Target, a bacterial PD-(D/E)XK nuclease family protein: MDAVFADGDDWIVVDWKTGRVPGPGEMPAVSLQLAVYRYAWARVLSARLGRPVELHRVRAAFHYVRAGRTVEPADLPDAEEL

Starting binder, a nanobody (VHH): QVQLQESGGGLVQAGGSLRLSCAASGTISSIFYMGWYRQAPGKERELVAGIYSNGNPHYADSVKSRFTISRDNAKNTVYLQMNSLKPEDTAVYYCAANRILGGNTTYWGQGTQVTVSS

Modelled complex:
């Protein structure tokens, strides 16, 4: 499940998960899903605001509800890498 | 910095009710989630319930229908109404808050004891 929150001039997409926190070797695969959400939300926000929302202005993180942990993956792909 | 203060724990008979409170203070503007976790002796800490800043609640299966989480934005306080308490609910209950501001930050309260006697 995901949602977007405003943070000053930036935006934060949070995807909350009900499972365990992935290990380091698993993180690249799960982070692709988050990159897709981030890209999709940048497009939704652009449409709502009537102006482009640049992808670098949209941060993204997982929230693992069972562990009570938030993880912001480094190096999410940009639009040309998707 | 976020400070979390739990209150409302105590001793109660099985079938009874308690209401826990967690008041947040400090730099609270970017908190997107507050939740309750519990830990019984010899057990791992487990999720009980949580609420996102958009108002969406989440519950562990073991407490659905008996526990209700709510928030009062004016007081920066989250409540856990615990009804139909069972001895299995005995634990230390911890409040947690999650903030995204320049990094991943999770804050924990000191805990409040809930004891349910049969």
């Amino acid at each position: 499940m995901d949602a977007v929150f405003a943070d000053g001039d930036d935006w934060i997409v949070v995807d909350w998960k009900t499972g365990r926190v992935p290990g380091p070797g698993e993180m690249p695969a799960v982070s692709l899903q988050l990159a897709v959400y981030r890209y999709a939300w940048a497009r939704v926000l652009s449409a709502r605001l009537g102006r482009p929302v640049e992808l670098h202005r949209v941060r993204a993180a997982f929230h693992y509800v069972r562990a009570g942990r938030t993880v912001e993956p480094a190096d999410l792909p940009d639009a040309e890498e998707l | 910095q976020v400070q979390l203060q739990e209150s409302g724990g105590g001793l109660v008979q099985a079938g009874g009710s308690l209401r826990l409170s967690c008041a947040a203070s400090g730099t609270i503007s970017s908190i997107f989630y507050m939740g309750w976790y519990r830990q019984a002796p010899g057990k791992e800490r487990e999720l009980v319930a949580g609420i996102y800043s958009n108002g969406n609640p989440h519950y562990a299966d073991s407490v659905k229908s008996r526990f209700t989480i709510s928030r009062d934005n004016a007081k920066n306080t989250v409540y856990l109404q615990m009804n139909s308490l069972k001895p299995e609910d005995t634990a230390v209950y911890y409040c947690a808050a999650n903030r995204i501001l320049g990094g991943n930050t999770t804050y924990w309260g000191q805990g409040t004891q809930v004891t349910v006697s049969s």

Numbering runs sequentially along each chain rather than following an antibody scheme. The site spans target strands bearing Phe5, Ile12, Val14, Trp16, His63, Gly68 and Thr70, plus loop residues such as Val65. It is largely nonpolar, with scattered hydrogen-bonding groups. The nanobody meets it with its three binding loops, CDR1 to CDR3, and with framework residues Tyr37 and Leu47.

Every structure and effect described here is a model's prediction, untested by experiment. Each variant is built on and compared with the current lead, initially the starting binder. Swaps are always in the binder.

## Variant 1

Modeling suggests that, upon swapping Tyr52 to Phe, Ile100 to Tyr and Thr106 to Tyr, the binder loses affinity. In the lead, Tyr52 in CDR2 packs against target Trp16 and His63 and hydrogen-bonds to the latter. In CDR3, Ile100 touches target Ile12, and Thr106 bonds to the backbone of target Gly68. The variant has no reliable placement, so its contacts are unknown.

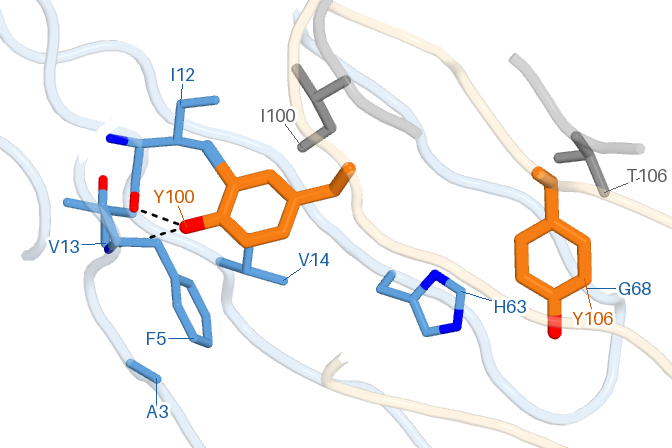
Ile100 to Tyr and Thr106 to Tyr near target Ile12 and Gly68, with old side chains gray, new ones orange and target residues blue. The close-ups each come from a single predicted structure, whose polar contacts are dashed; some don't hold up in repeat predictions, and the text doesn't count them.

## Variant 2

Here Gly102 to Arg, in CDR3, is examined, and predicted binding is essentially unaffected. The glycine only grazes target Arg59, and the arginine finds no lasting partner. The backbone of binder Ile100 gains a hydrogen bond to that Arg59, without evident benefit.

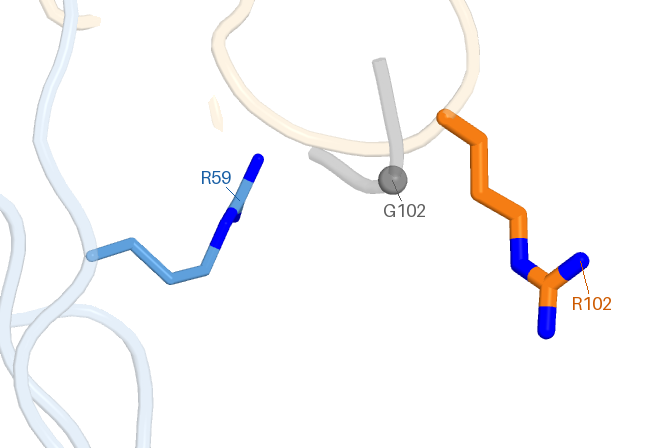
Gly102 to Arg with target Arg59.

## Variant 3

For Tyr52 to His, Asn98 to Gln and Ile100 to Tyr, the computed effect on binding is unfavorable. The lead's Asn98, in CDR3, hydrogen-bonds to target His63 and Thr70, and a longer amide might miss that spacing. With no dependable pose and three swaps, this remains a guess.

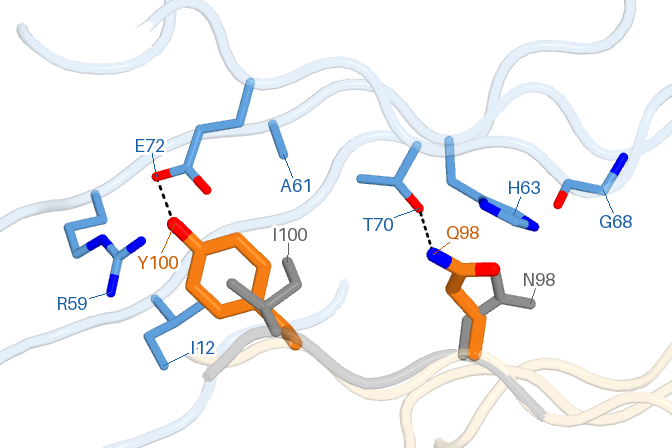
Ile100 to Tyr and Asn98 to Gln with target Ile12, His63 and Thr70.

## Variant 4

Combining Phe32 to Leu, Tyr52 to Arg and Ile100 to Val is predicted to be strongly affinity-reducing. Phe32, in CDR1, normally rests on target Val14, His63 and Thr70. Two aromatic rings thus leave the neighborhood of target His63 together, which may be too much, although the uncertain pose cannot confirm it.

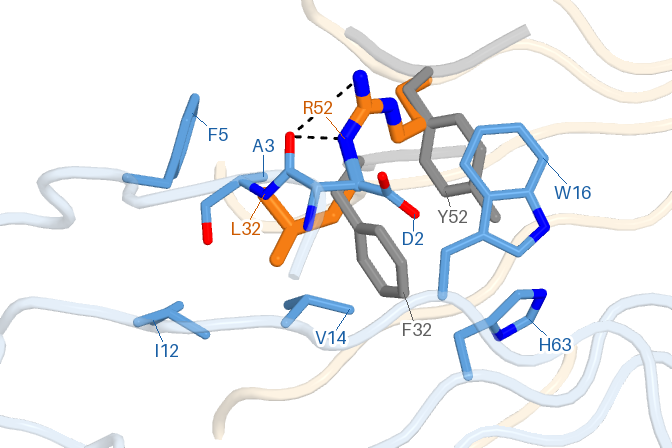
Tyr52 to Arg and Phe32 to Leu with target Val14, Trp16 and His63.

## Variant 5

The variant with Ser29 to Asp, Phe32 to Leu and Asn104 to Ile is expected to bind less tightly than the current lead. Ser29 in CDR1 has no stable partner, while Asn104 in CDR3 lies against target Thr70. The model cannot place this variant convincingly, leaving the cause open.

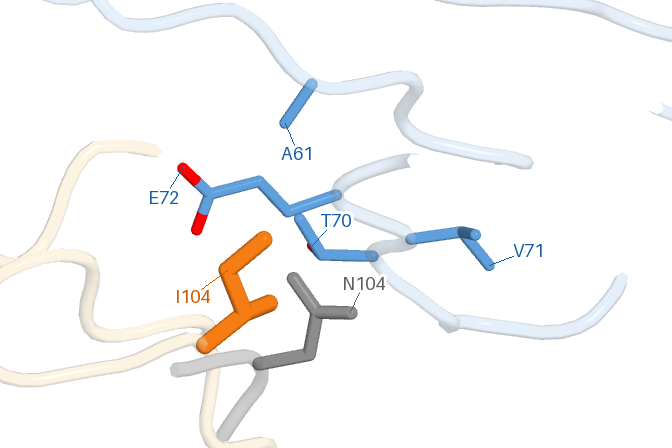
Asn104 to Ile near target Ala61 and Thr70, with the variant laid onto the earlier design's pose.

## Variant 6

Tyr52 to Leu with His58 to Leu, both in CDR2, gives little change in modeled affinity. Leu52 keeps target Trp16 but loses target His63, as does binder Asn98. Leu58 retains the histidine's contact with target Val65 and adds target Trp16 and Thr18, and binder Tyr33 also reaches Trp16. New nonpolar packing plausibly offsets the lost hydrogen bonds.

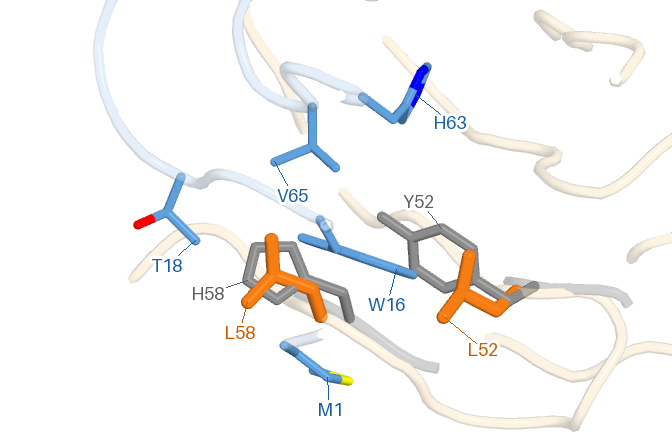
Tyr52 to Leu and His58 to Leu with target Trp16, Thr18, His63 and Val65.

## Variant 7

Modeling suggests that changing Ser53 to Thr and Asn54 to Gly costs affinity. Both CDR2 residues merely brush target Phe5, with Asn54 also near target Ala3 and Trp16. Such light contacts explain little, and no trustworthy pose emerges. Glycine may make the loop too flexible.

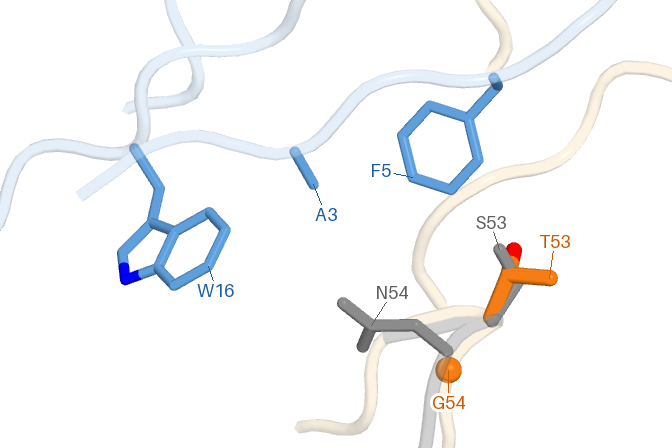
Asn54 to Gly and Ser53 to Thr with target Ala3, Phe5 and Trp16.

## Variant 8

Here Tyr33 to Arg and Gly102 to Tyr are examined, and predicted binding is diminished. Tyr33, in CDR1, lies against target His63 in the lead. A flexible, charged arginine may replace that ring poorly, but the variant's placement is unresolved and the other swap could contribute.

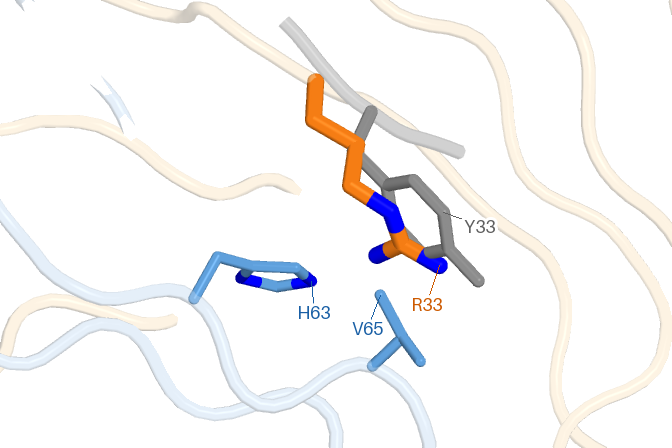
Tyr33 to Arg with target His63 and Val65.

## Variant 9

For Phe32 to Ser, Tyr52 to Phe and Asn56 to Pro, the computed effect is roughly nil. The pose shifts. Ser32 has no firm contact, but Phe52, lacking the hydroxyl for hydrogen bonding, spreads over target Ala3, Phe5, Val14, Trp16 and His63. Pro56 meets target Met1, and binder Ile31 reaches target Phe5 and Ile12, which binder Ile100 leaves. Other residues apparently cover the surface that Phe32 vacates.

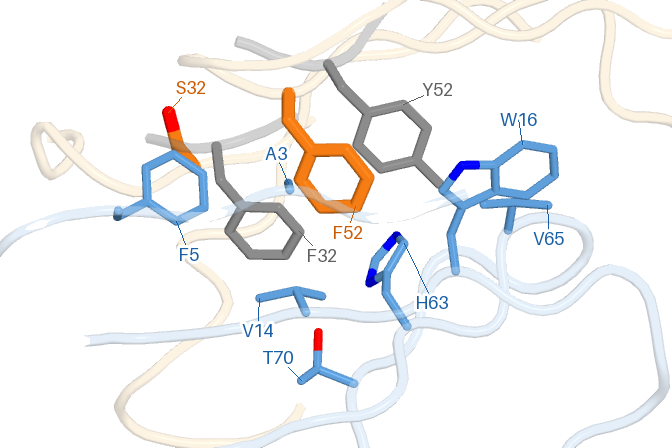
Tyr52 to Phe and Phe32 to Ser with target Phe5, Val14, Trp16 and His63.

## Variant 10

The combination of Phe32 to Leu, Gly102 to Arg and Asn104 to Pro is predicted to be affinity-reducing. No clear binding geometry results. Arg102 alone is neutral, so suspicion falls more on the other swaps. Proline could constrain CDR3 where Asn104 meets target Thr70.

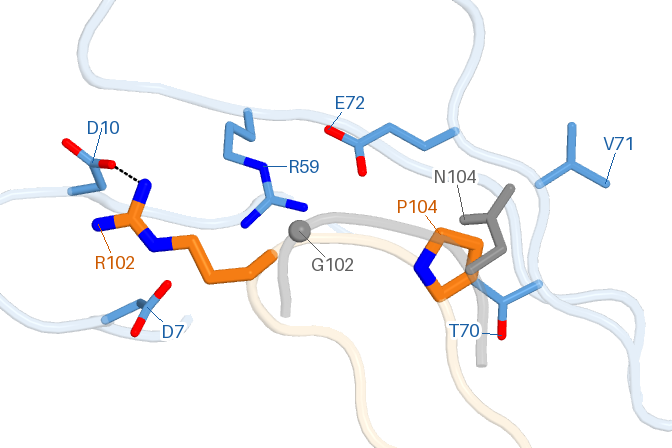
Asn104 to Pro and Gly102 to Arg with target Asp7, Arg59 and Thr70.

## Variant 11

With Tyr52 to Lys, Asn54 to Phe and Asn104 to Asp, the binder is expected to bind about as well as the current lead. Lys52 holds target Trp16 but not His63, and neither Phe54 nor Asp104 makes lasting contact. Perhaps in compensation, binder Tyr33 and His58 reach target Trp16, and binder Tyr37 bonds to the backbone of target Gly68. The lead is still the starting binder.

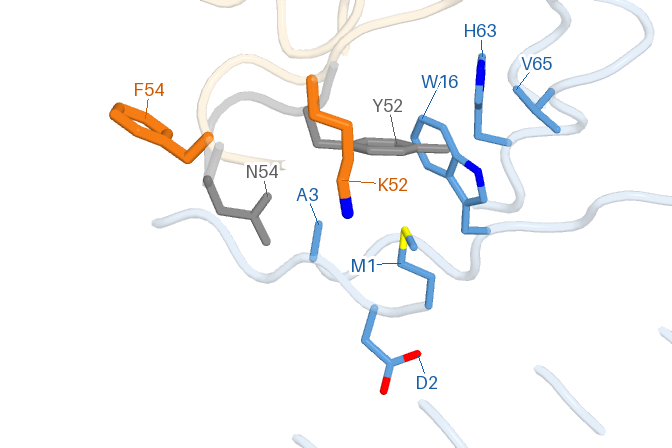
Tyr52 to Lys and Asn54 to Phe with target Ala3, Trp16 and His63.

## Variant 12

Ile100 to Val, assessed alone, gives a gain in modeled affinity. Valine keeps the contact with target Ile12, adds target Asp7, and hydrogen-bonds through its backbone to target Arg59. Binder Leu101 also settles against Asp7. The shorter side chain may let CDR3 sit closer, and the loss in variant 4 probably involves its companion swaps. This becomes the current lead.

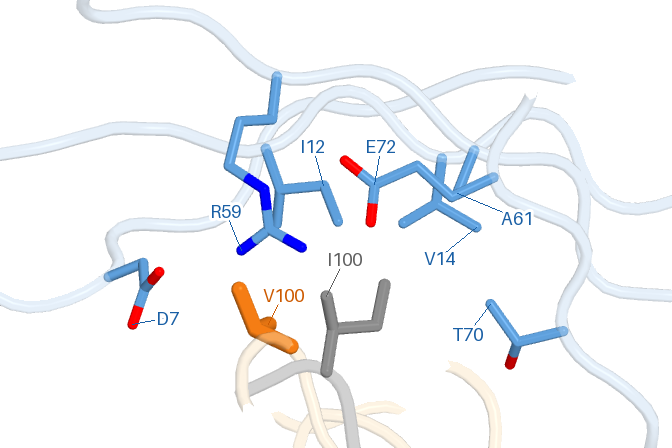
Ile100 to Val with target Asp7, Ile12 and Arg59.

## Variant 13

Modeling suggests that, upon swapping Phe32 to Glu and His58 to Thr, the binder loses much of its affinity. No credible pose remains. Glutamate would put a charge, costly to bury, where the ring covers target Val14, while threonine might fall short of target Val65.

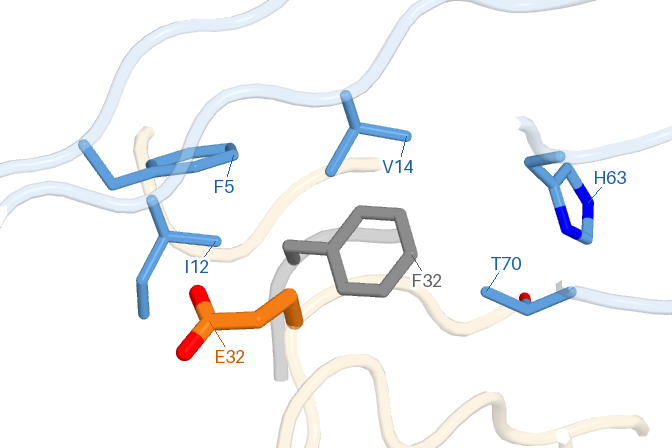
Phe32 to Glu with target Phe5, Val14 and His63.

## Variant 14

Here Tyr33 to Phe, Asn56 to Asp and Asn104 to Ile are examined, and predicted binding is enhanced. Phe33 keeps the tyrosine's contacts with target His63 and Val65, suggesting the hydroxyl is dispensable. Position 56 moves from skimming target Trp16 to touching target Met1. Ile104 extends beyond target Thr70 to Ile12 and Val14, a natural nonpolar match.

The backbones of binder Gly102 and Gly103 now bond to target Asp7, while the bonds from binder Asn98 to target Thr70 and binder Val100 to target Arg59 disappear. No swap can claim sole credit, and all three enter the lead.

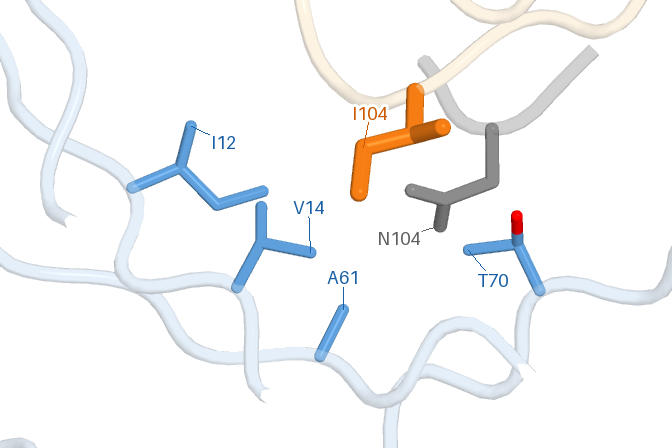
Asn104 to Ile with target Ile12, Val14 and Thr70, the old binder laid onto the new pose.

## Variant 15

For Phe32 to Leu and Pro57 to Ala, the computed effect is unfavorable. Leu32 keeps the ring's present partners, target Phe5, Val14 and His63, and adds Trp16. Position 57, in CDR2, stays off the target. Binder Gly103 loses its bond to target Asp7 as binder Leu101 regains contact there. These small changes do not clearly explain the loss.

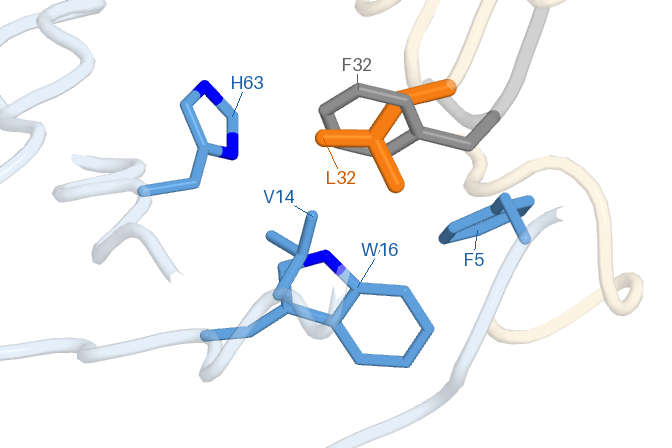
Phe32 to Leu with target Phe5, Val14, Trp16 and His63.

## Variant 16

Combining Phe32 to Asn, Asn98 to Leu and Gly102 to Lys is predicted to be strongly affinity-reducing. The model finds no convincing arrangement. A polar amide replaces the ring on target Phe5 and Val14, and leucine cannot make Asn98's hydrogen bond to target His63. Losing both at once may be the problem.

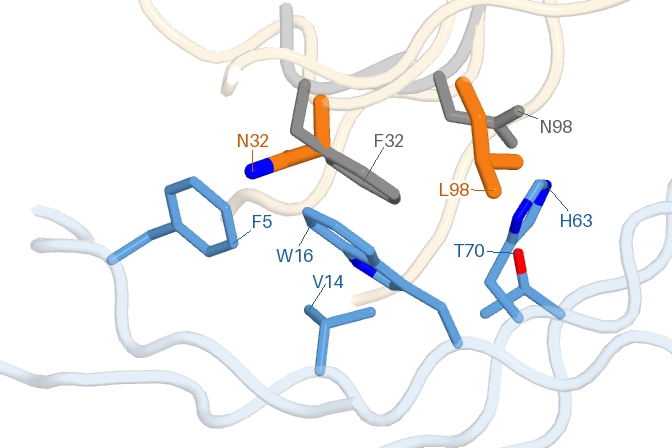
Phe32 to Asn and Asn98 to Leu near target Phe5, Val14 and His63, with the variant laid onto the earlier design's pose.

## Variant 17

The variant with Ser30 to Gly, Phe32 to Leu and Asn98 to Thr is expected to bind more tightly than the current lead. Position 30, in CDR1, grazes target Phe5 instead of Ala6. Leu32 preserves the ring's contacts, and Thr98 packs against target His63 instead of hydrogen-bonding to it. Binder Tyr37 gains a bond to the backbone of target Gly68. Since Leu32 also appears in weaker variants, its value seems to depend on its neighbors. All three swaps carry forward.

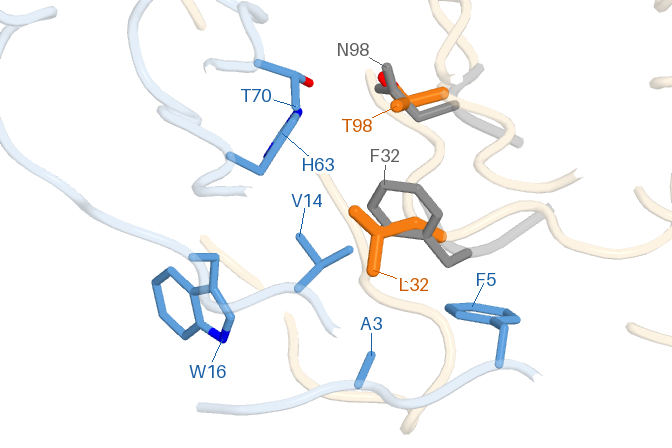
Phe32 to Leu and Asn98 to Thr with target Phe5, Val14 and His63.

## Variant 18

Gly30 to Ser with Asn54 to Gly gives a large loss in modeled affinity. Position 30 still just skims target Phe5, but Gly54 gives up the asparagine's contact with target Met1, and binder Leu32 slips off target His63. The result echoes variant 7, although restoring the serine could also matter.

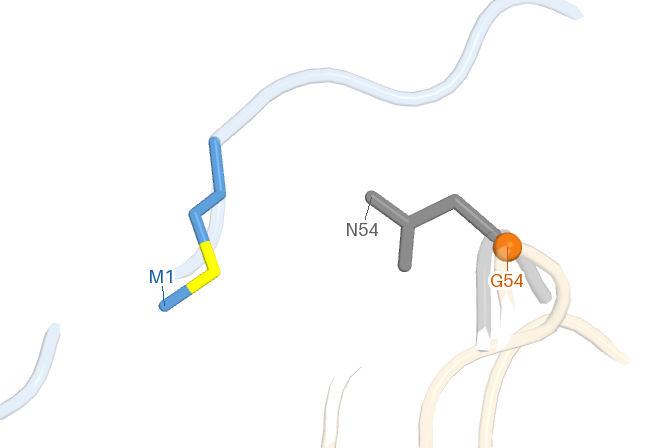
Asn54 to Gly with target Met1.

## Variant 19

Modeling suggests that, upon swapping Pro57 to Ala and Gly102 to Arg, the binder gains affinity. Position 57 remains clear of the target, and Arg102 keeps the glycine's backbone bond to target Asp7, so contacts do not account for the gain. Attraction between arginine and that aspartate is conceivable, but no salt bridge appears, and Arg102 is neutral in the starting binder. Both swaps are kept.

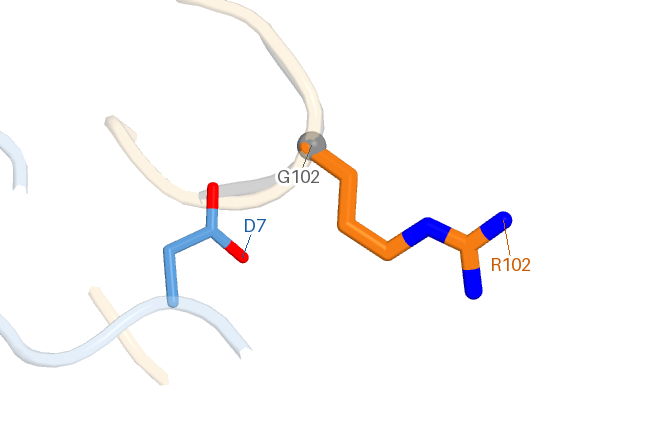
Gly102 to Arg with target Asp7.

## The resulting design

Variant 19 is the best overall, with a confidently modeled interface and predicted binding far better than the start. It carries Gly30, Leu32, Phe33, Asp56, Ala57, Thr98, Val100, Arg102 and Ile104.

Final sequence: QVQLQESGGGLVQAGGSLRLSCAASGTISGILFMGWYRQAPGKERELVAGIYSNGDAHYADSVKSRFTISRDNAKNTVYLQMNSLKPEDTAVYYCAATRVLRGITTYWGQGTQVTVSS

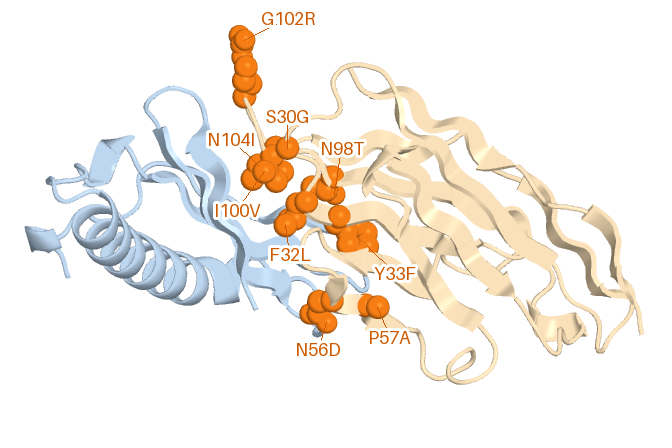
The whole final complex, with the target pale blue, the binder pale orange and side chains that differ from the start as orange spheres.

## What this target wants

The predictions favor nonpolar cover around target Phe5, Val14, Trp16, His63 and Val65. Binder position 32 supplies it with Leu or Phe, depending on context, and position 33 with an aromatic ring. Tyr52 adds packing and a hydrogen bond to target His63, though some combinations tolerate its replacement. Compact Thr98 packs against the same histidine.

In CDR3, they favor Val100, the only gain traced to a single swap, against target Phe5 and Ile12. Ile104 covers target Thr70, while Leu101 and the backbone at 102 engage target Asp7. Elsewhere, binder Asn54 and Asp56 meet target Trp16, the latter by a hydrogen bond. Binder Tyr37 bonds to the backbone of target Val65 and Gly68, and binder Leu47 and His58 pack against that valine.

The predictions argue against Glu or Asn at 32, Arg at 33, Gly at 54 and bulky Tyr at 100. Each appears only alongside other swaps, so these are cautions rather than rules.